Engineer: The target is an ANTAR domain-containing protein from Aurantimonas, possibly just one domain of it.

Target sequence: MDQIQTQALEAVARASAAGSLLIVRQTAARIATANGISSEEHIDELARIIIGEGGRLGVAMEPGLREAIERLKSEGGGSSVAL

Starting minibinder: SDDEELERNIRAALLSGYDIFLHAPPDSDYFYLVEYDPEEGTIFPYLLNKKDLDVIEPASKEDVEEIVRIFRKVKKKLEQ

The predicted pose of the binder on its target:
């Protein structure tokens, strides 16, 4: 777990340095697969670590839920707010 | 603080040109998931469930008001 946590922190740091978008679910799954982990609970915990560190470093993040968001919008859920 | 972290996340999204960001408020069951449309000047705020990352729902009025307040603050600072 410490090695996998370190890999997650390094992935976030690389995205921060590059100014690139961090796709959380894909990143968590990639690290888990590279370390022989297939448990959804462990992948979700890794995703939480990634989100926390990305928030701390101010990294632009996408959860990997674009399809779910589009479905929610099409069903009239949620609404835009003017700035 | 939570305000500083939210400001950093909003700043990162605005400077990177991405239209989605996440924020992790402390002591909350949710992450904020916010879409931003710079052409319309609007946001679509959602709550992402911390315990089930497949579950999203519309943000509460209170959460929306806090996000909007800080978003406006950051935009104003960047325009200076």
């Amino acid at each position: 777990m410490d090695q996998i946590q370190t890999q997650a922190l390094e992935a976030v740091a690389r995205a921060s340095a590059a100014g690139s978008l961090l796709i959380v679910r894909q990143t968590a799954a990639r690290i888990a697969t590279a370390n022989g982990i297939s448990s959804e609970e462990h992948i979700d915990e890794l995703a939480r670590i990634i989100i926390g560190e990305g928030g701390r470093l101010g990294v632009a993040m996408e959860p990997g839920l674009r399809e779910a968001i589009e479905r929610l919008k099409s069903e009239g859920g949620g609404s835009s707010v003017a700035l | 603080s939570d305000d500083e972290e939210l400001e950093r996340n909003i700043r990162a999204a605005l400077l990177s040109g991405y239209d989605i960001f996440l924020h992790a408020p402390p002591d909350s069951d949710y992450f904020y998931l916010v879409e931003y449309d710079p052409e319309e000047g609007t946001i679509f705020p959602y709550l992402l469930n911390k315990k089930d990352l497949d579950v999203i729902e519309p943000a509460s009025k209170e959460d929306v008001e806090e996000i909007v307040r800080i978003f406006r603050k950051v935009k104003k600072k960047l325009e200076q």

Analyst: All structures and binding changes here are computed rather than measured, with each outcome reflecting how a prediction model scores that variant's interface.

Engineer: The first round makes Arg8Lys, in the binder's first helix. What happens?

Analyst: Predicted binding is unchanged. Neither version has a reliable placement on the target, so there are no contacts to compare. The starting design remains the current lead.

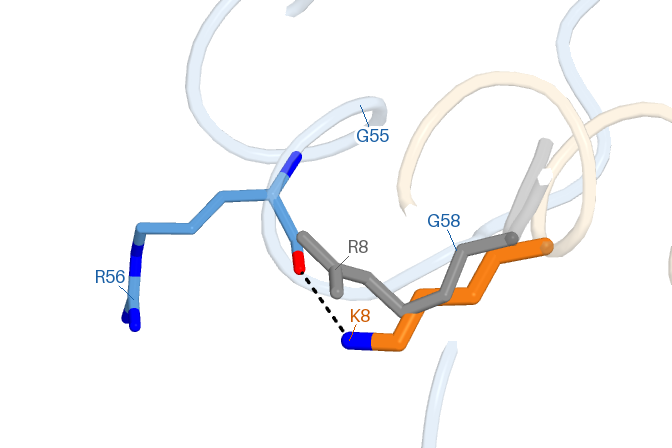
Arg8Lys near target Gly55, Arg56 and Gly58, with the old side chain in gray, the new one in orange and target residues in blue. Throughout, dashed lines are the polar contacts of just the one model drawn; the text counts only contacts that most of the models share.

Engineer: What about Phe44Asn, in the binder's third strand?

Analyst: The score shows no real difference, and Phe44 stays. The binder still cannot be placed with confidence, so trading an aromatic ring for a small amide says little about this position.

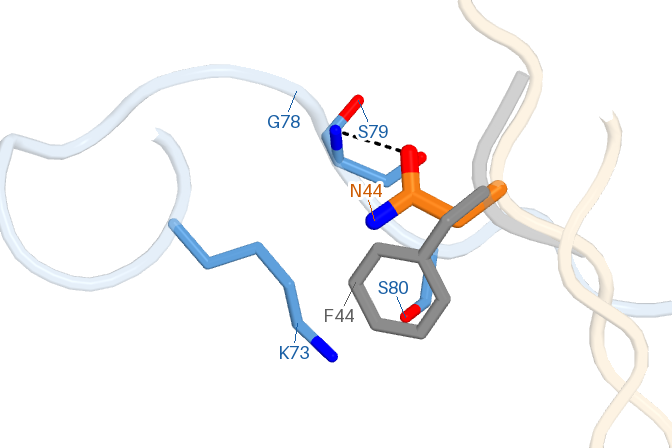
Phe44Asn with target Lys73, Gly78, Ser79 and Ser80.

Engineer: And Tyr46Ala, on the same strand?

Analyst: The modelled interface improves, making this the current lead. The binder now has a credible pose, in which Ala46 just grazes target Leu72. So light a contact hardly explains the gain; perhaps the bulky tyrosine was keeping the strand from settling against the target.

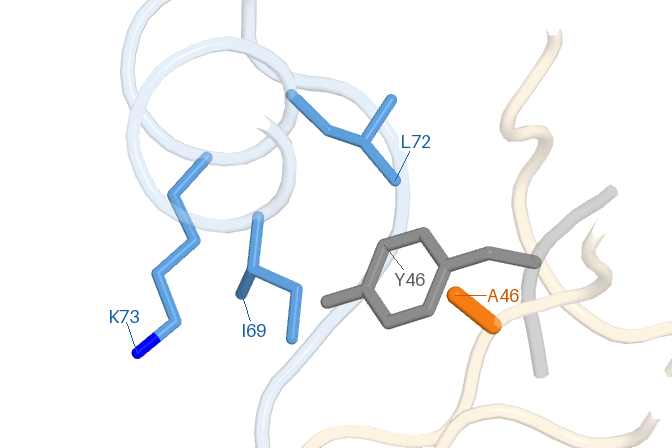
Tyr46Ala with target Ile69, Leu72 and Lys73.

Engineer: The next round pairs Leu22Phe, in the first strand, with Lys75Thr, in the second helix.

Analyst: That variant is predicted to bind more weakly, and both changes are dropped. Phe22 keeps the leucine's packing against target Ile51, Met61 and Pro63 and also reaches Leu65, while binder Asn9 meets target Gly55. Thr75 loses the lysine's faint touch on target Leu83. The ring may fit poorly or the threonine may suit the helix less well, but their effects cannot be separated.

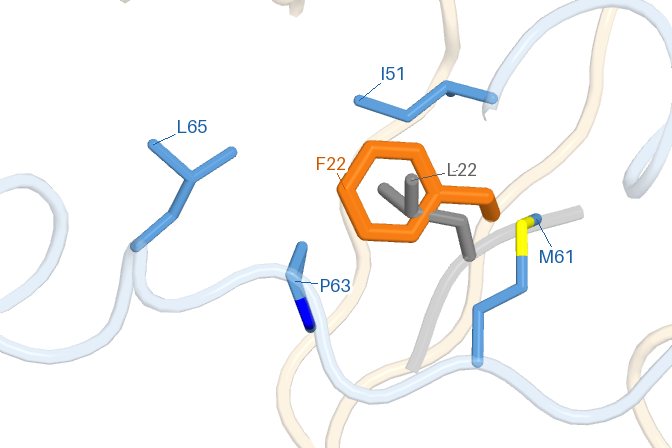
Leu22Phe with target Ile51, Met61, Pro63 and Leu65.

Engineer: How does Glu57Pro fare, in the loop after the binder's fourth strand?

Analyst: Predicted binding is improved, and the proline joins the current lead. The glutamate only brushed target Leu72, whereas Pro57 rests against target Gly77. Nearby, binder Val55 replaces Ile56 against target Ala68, binder Pro45 meets target Val81, and binder Pro58 stops packing on target Gly77 and Gly78. Proline restricts the backbone, so it may hold this loop in a better-fitting shape.

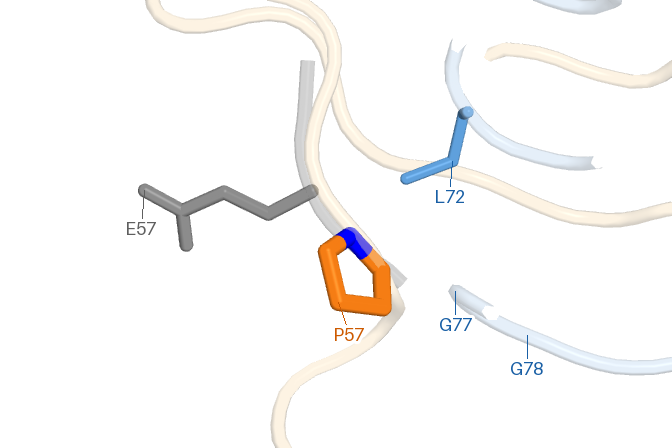
Glu57Pro with target Leu72, Gly77 and Gly78, the old binder overlaid on the new pose.

Engineer: What does Ala13Phe do in the first helix?

Analyst: It is superior by the score and is carried forward. Like the alanine, the ring only skims target Leu21, so the benefit may be indirect. Binder Phe21 and Ile43 gain packing on target Ala60 and Val81 respectively, while binder Tyr18 leaves target Leu21 and binder Pro45 leaves Val81. Binder Asp19 also approaches the like-charged target Glu62. These mixed shifts offer no clear cause.

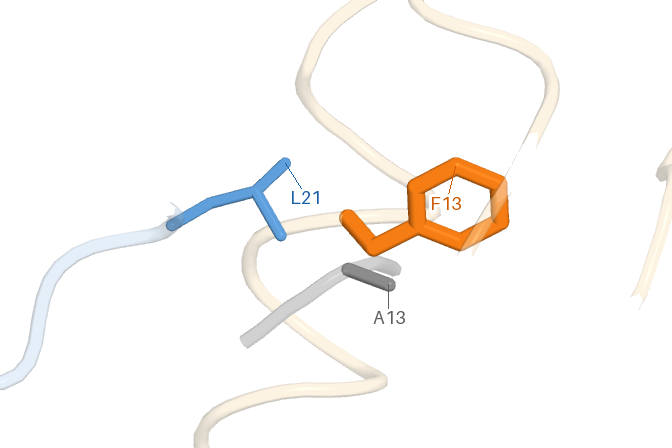
Ala13Phe with target Leu21.

Engineer: Now Phe44Arg, in the third strand?

Analyst: The modelled interface deteriorates, so Phe44 is retained. Its ring lies against target Ile69, Leu72, Lys73, Gly78 and Ser79. Arginine hydrogen-bonds to the target backbone at Gly77 and Gly78, but of the old packing it keeps only Lys73. Binder Val55 gains target Leu72, and binder Leu33 loses target Leu65. The hydrogen bonds apparently cannot repay the lost nonpolar cover. Asparagine's neutral result here came before there was a dependable interface to disturb.

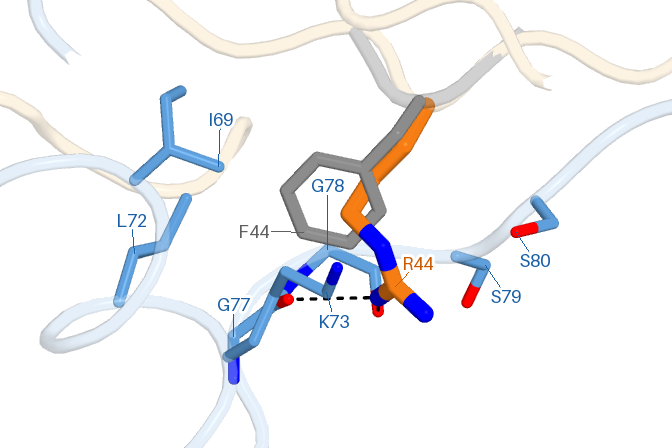
Phe44Arg with target Ile69, Leu72, Lys73 and Gly77 through Ser80.

Engineer: What comes of Phe31Met, in the second strand?

Analyst: Predicted binding is sharply reduced, and the change is discarded. Phenylalanine covers target Ile51 and Gly55, while methionine holds only Ile51. Contacts also reshuffle, with binder Tyr18 moving from target Ile23 and Glu62 to Leu21, and binder Phe13 replacing Asn9 at target Ala60. Glycine leaves a flat spot on a helix, which a ring probably covers better than a flexible chain does.

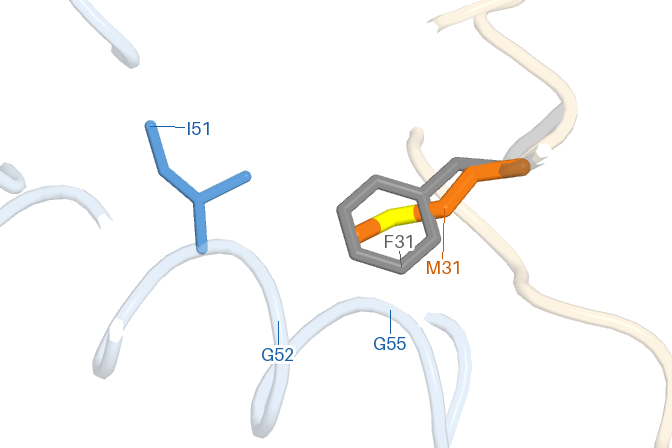
Phe31Met with target Ile51, Gly52 and Gly55, the old binder overlaid on the new pose.

Engineer: This round combines Ser16Ile, in the first helix, with Val55Tyr, in the fourth strand.

Analyst: The pair is far inferior by the score, and neither is kept. Ile16 loses the serine's light touch on target Leu21. Tyr55 gives up the valine's packing on target Ala68 and only grazes Leu72. Binder Phe44 and Leu48 also lose target Leu72 and Leu65 respectively. The larger side chains may push the surfaces out of fit, though either change could be responsible.

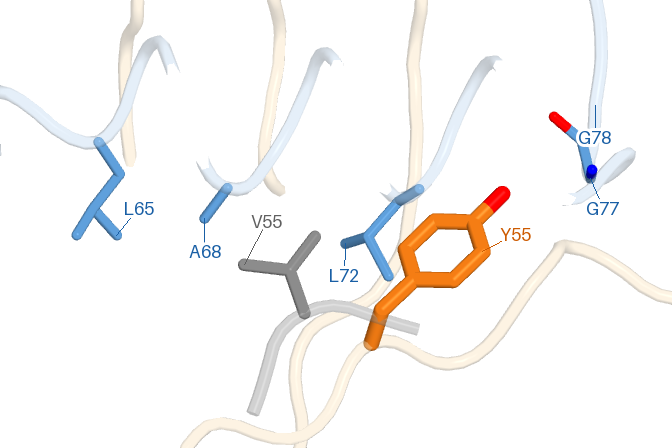
Val55Tyr with target Leu65, Ala68, Leu72, Gly77 and Gly78.

Engineer: And Glu5Gln, in the first helix, together with Gly41Lys, in the third strand?

Analyst: This design is predicted to bind much more tightly and becomes the current lead. Glu5 had no stable contact, but Gln5 hydrogen-bonds to the backbone of target Gly58, as binder Asn9 now does too. Lys41 keeps the backbone-to-backbone hydrogen bond that glycine made with target Leu83. Binder Tyr18 gains target Leu21 and binder Phe31 gains target Met61, while binder Ile43 loses its packing on target Val81. An amide can donate a hydrogen bond where a carboxylate cannot, and lysine may steady a strand better than glycine, but the credit belongs to the pair.

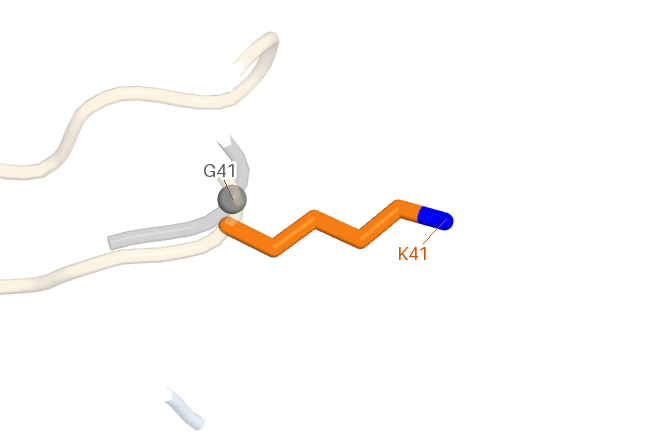
Gly41Lys, with no target residue near enough to be drawn.

Engineer: What follows from Gln5Tyr?

Analyst: Predicted binding is reduced, so glutamine stays. Tyrosine loses the hydrogen bond to target Gly58 and merely brushes Leu57. Binder Phe31 and Lys75 lose target Met61 and Leu83 respectively, although binder Pro45 regains target Val81. This suggests that the exposed target backbone is better met by a flexible amide than by a ring.

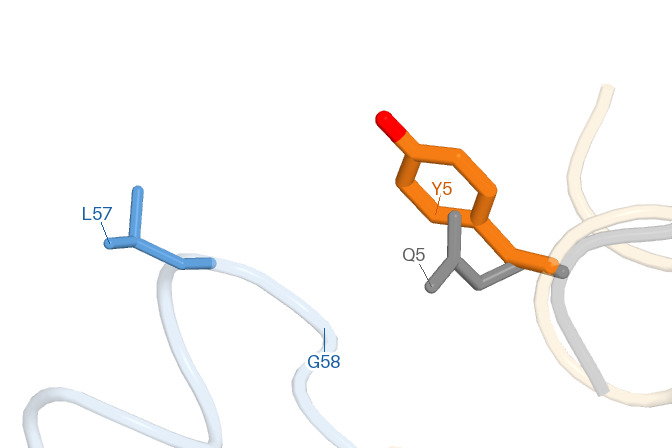
Gln5Tyr with target Leu57 and Gly58.

Engineer: How about Phe71Tyr, in the second helix?

Analyst: The modelled interface deteriorates markedly, and the current lead stands. Both rings pack against target Leu83, and the losses appear elsewhere: binder Phe13 leaves target Leu21, and binder Phe31 leaves target Met61. The added hydroxyl may be awkward to bury, but the contacts do not explain so large a drop.

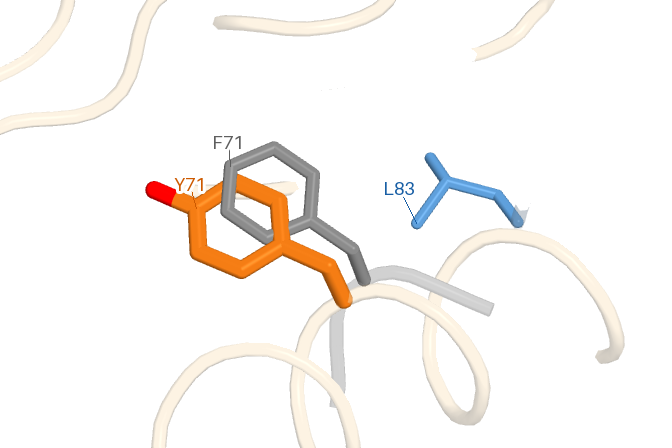
Phe71Tyr with target Leu83.

Engineer: What is the result of Leu22Asn, in the first strand?

Analyst: It is predicted to bind much more weakly, so leucine remains. Asparagine preserves the backbone hydrogen bond with target Met61 and the packing on Met61 and Pro63, but loses Ile51. Binder Ile20 gains target Gly64, while binder Leu33 loses target Leu65. A polar amide probably suits this greasy patch poorly, even with the backbone pairing intact.

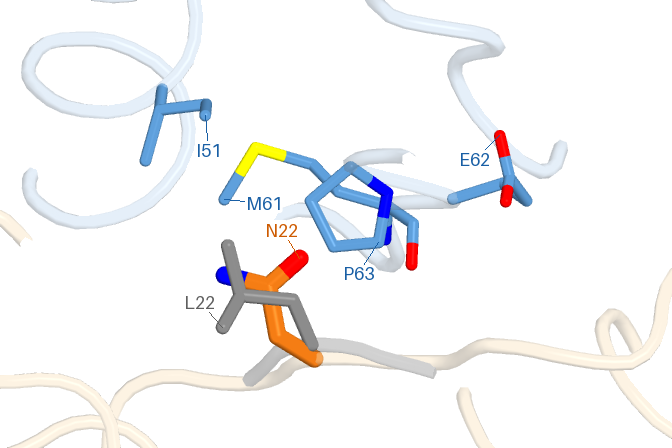
Leu22Asn with target Ile51, Met61, Glu62 and Pro63.

Engineer: And Leu53Ala, in the fourth strand?

Analyst: That is inferior by the score and is set aside. Leucine leans on target Arg48, whose long side chain offers a nonpolar stretch as well as a charge. Alanine makes no lasting contact, presumably because it is too short.

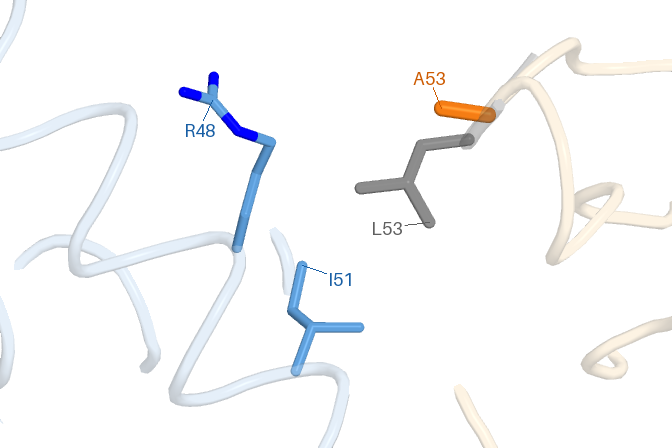
Leu53Ala with target Arg48 and Ile51.

Engineer: What happens with Pro58Ile, in the loop beyond that strand?

Analyst: Predicted binding falls steeply, and Pro58 is kept. The proline barely meets target Gly78, isoleucine has no consistent target contact, and binder Phe31 loses target Met61. Given how little the proline touches, its value may lie in shaping the loop.

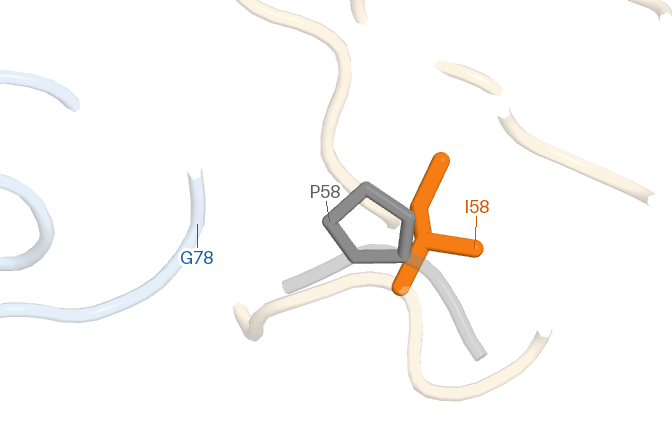
Pro58Ile with target Gly78.

Engineer: How does Tyr18Lys do, in the loop before the first strand?

Analyst: Predicted binding is about level, so the current lead keeps tyrosine. Lysine packs against the same target residues, Leu21, Ile23 and Glu62, and binder Asp19 no longer sits close to the like-charged Glu62. A long aliphatic chain seems able to stand in for the ring here.

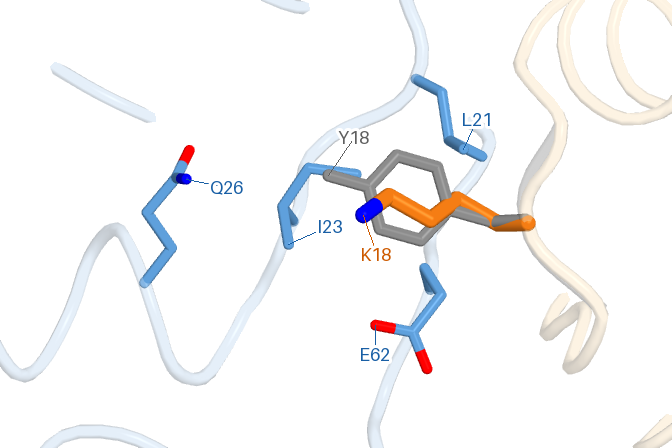
Tyr18Lys with target Leu21, Ile23, Gln26 and Glu62.

Engineer: And Leu53Gln, in the fourth strand?

Analyst: The modelled interface is neither better nor worse, and leucine stays. Glutamine still packs on target Arg48, adds a hydrogen bond to its backbone and reaches target Ile51. Taken with the alanine result, this suggests that reach matters more here than being nonpolar.

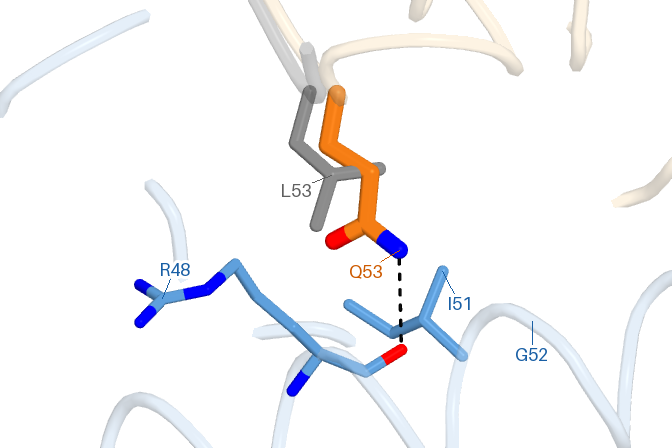
Leu53Gln with target Arg48, Ile51 and Gly52.

Engineer: Which design comes out best overall?

Analyst: The one carrying Tyr46Ala, Glu57Pro, Ala13Phe, Glu5Gln and Gly41Lys. It is predicted to bind far more tightly than the start, and its interface is modelled with confidence.

Final sequence: SDDEQLERNIRAFLLSGYDIFLHAPPDSDYFYLVEYDPEEKTIFPALLNKKDLDVIPPASKEDVEEIVRIFRKVKKKLEQ

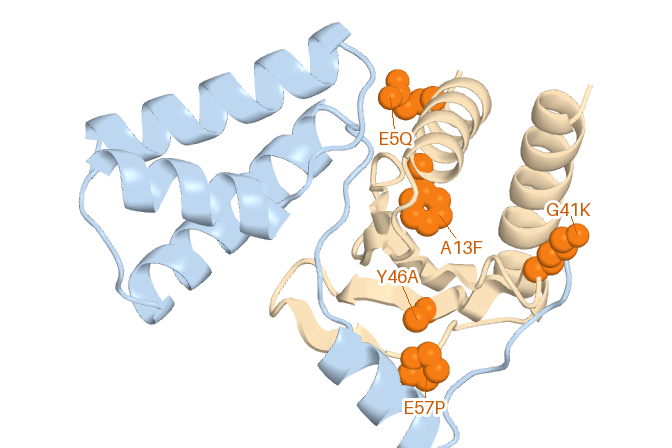
The whole final complex, with the target in pale blue, the binder in pale orange and side chains that differ from the start as orange spheres.

Engineer: So what does this target want from a binder?

Analyst: The predictions favor well-fitted nonpolar side chains at the center. That means leucine at binder position 22 against target Ile51, Met61 and Pro63, and phenylalanine at 31 over target Ile51, Gly55 and Met61. Phenylalanine is also favored at 44, across target Ile69, Leu72 and Lys73, and at 71, beside target Leu83.

Backbone hydrogen bonds frame this packing, joining binder Leu22 to target Met61, binder Lys41 to target Leu83 and binder Ile43 to target Val81. The amides of binder Gln5 and Asn9 meet the backbone of target Gly58. Binder Asp19 forms a salt bridge with target Arg66, and binder Glu35 with both Arg66 and Lys73, though no round tests those acids.

Around the binder's edges, the predictions favor alanine over tyrosine at 46, phenylalanine over alanine at 13, and prolines at 57 and 58. Positions 18 and 53 tolerate a long polar side chain. The things to avoid are a polar residue at 22, arginine at 44, methionine at 31, tyrosine at 5 or 71, a short side chain at 53, isoleucine at 58, and enlarging 16 and 55 together.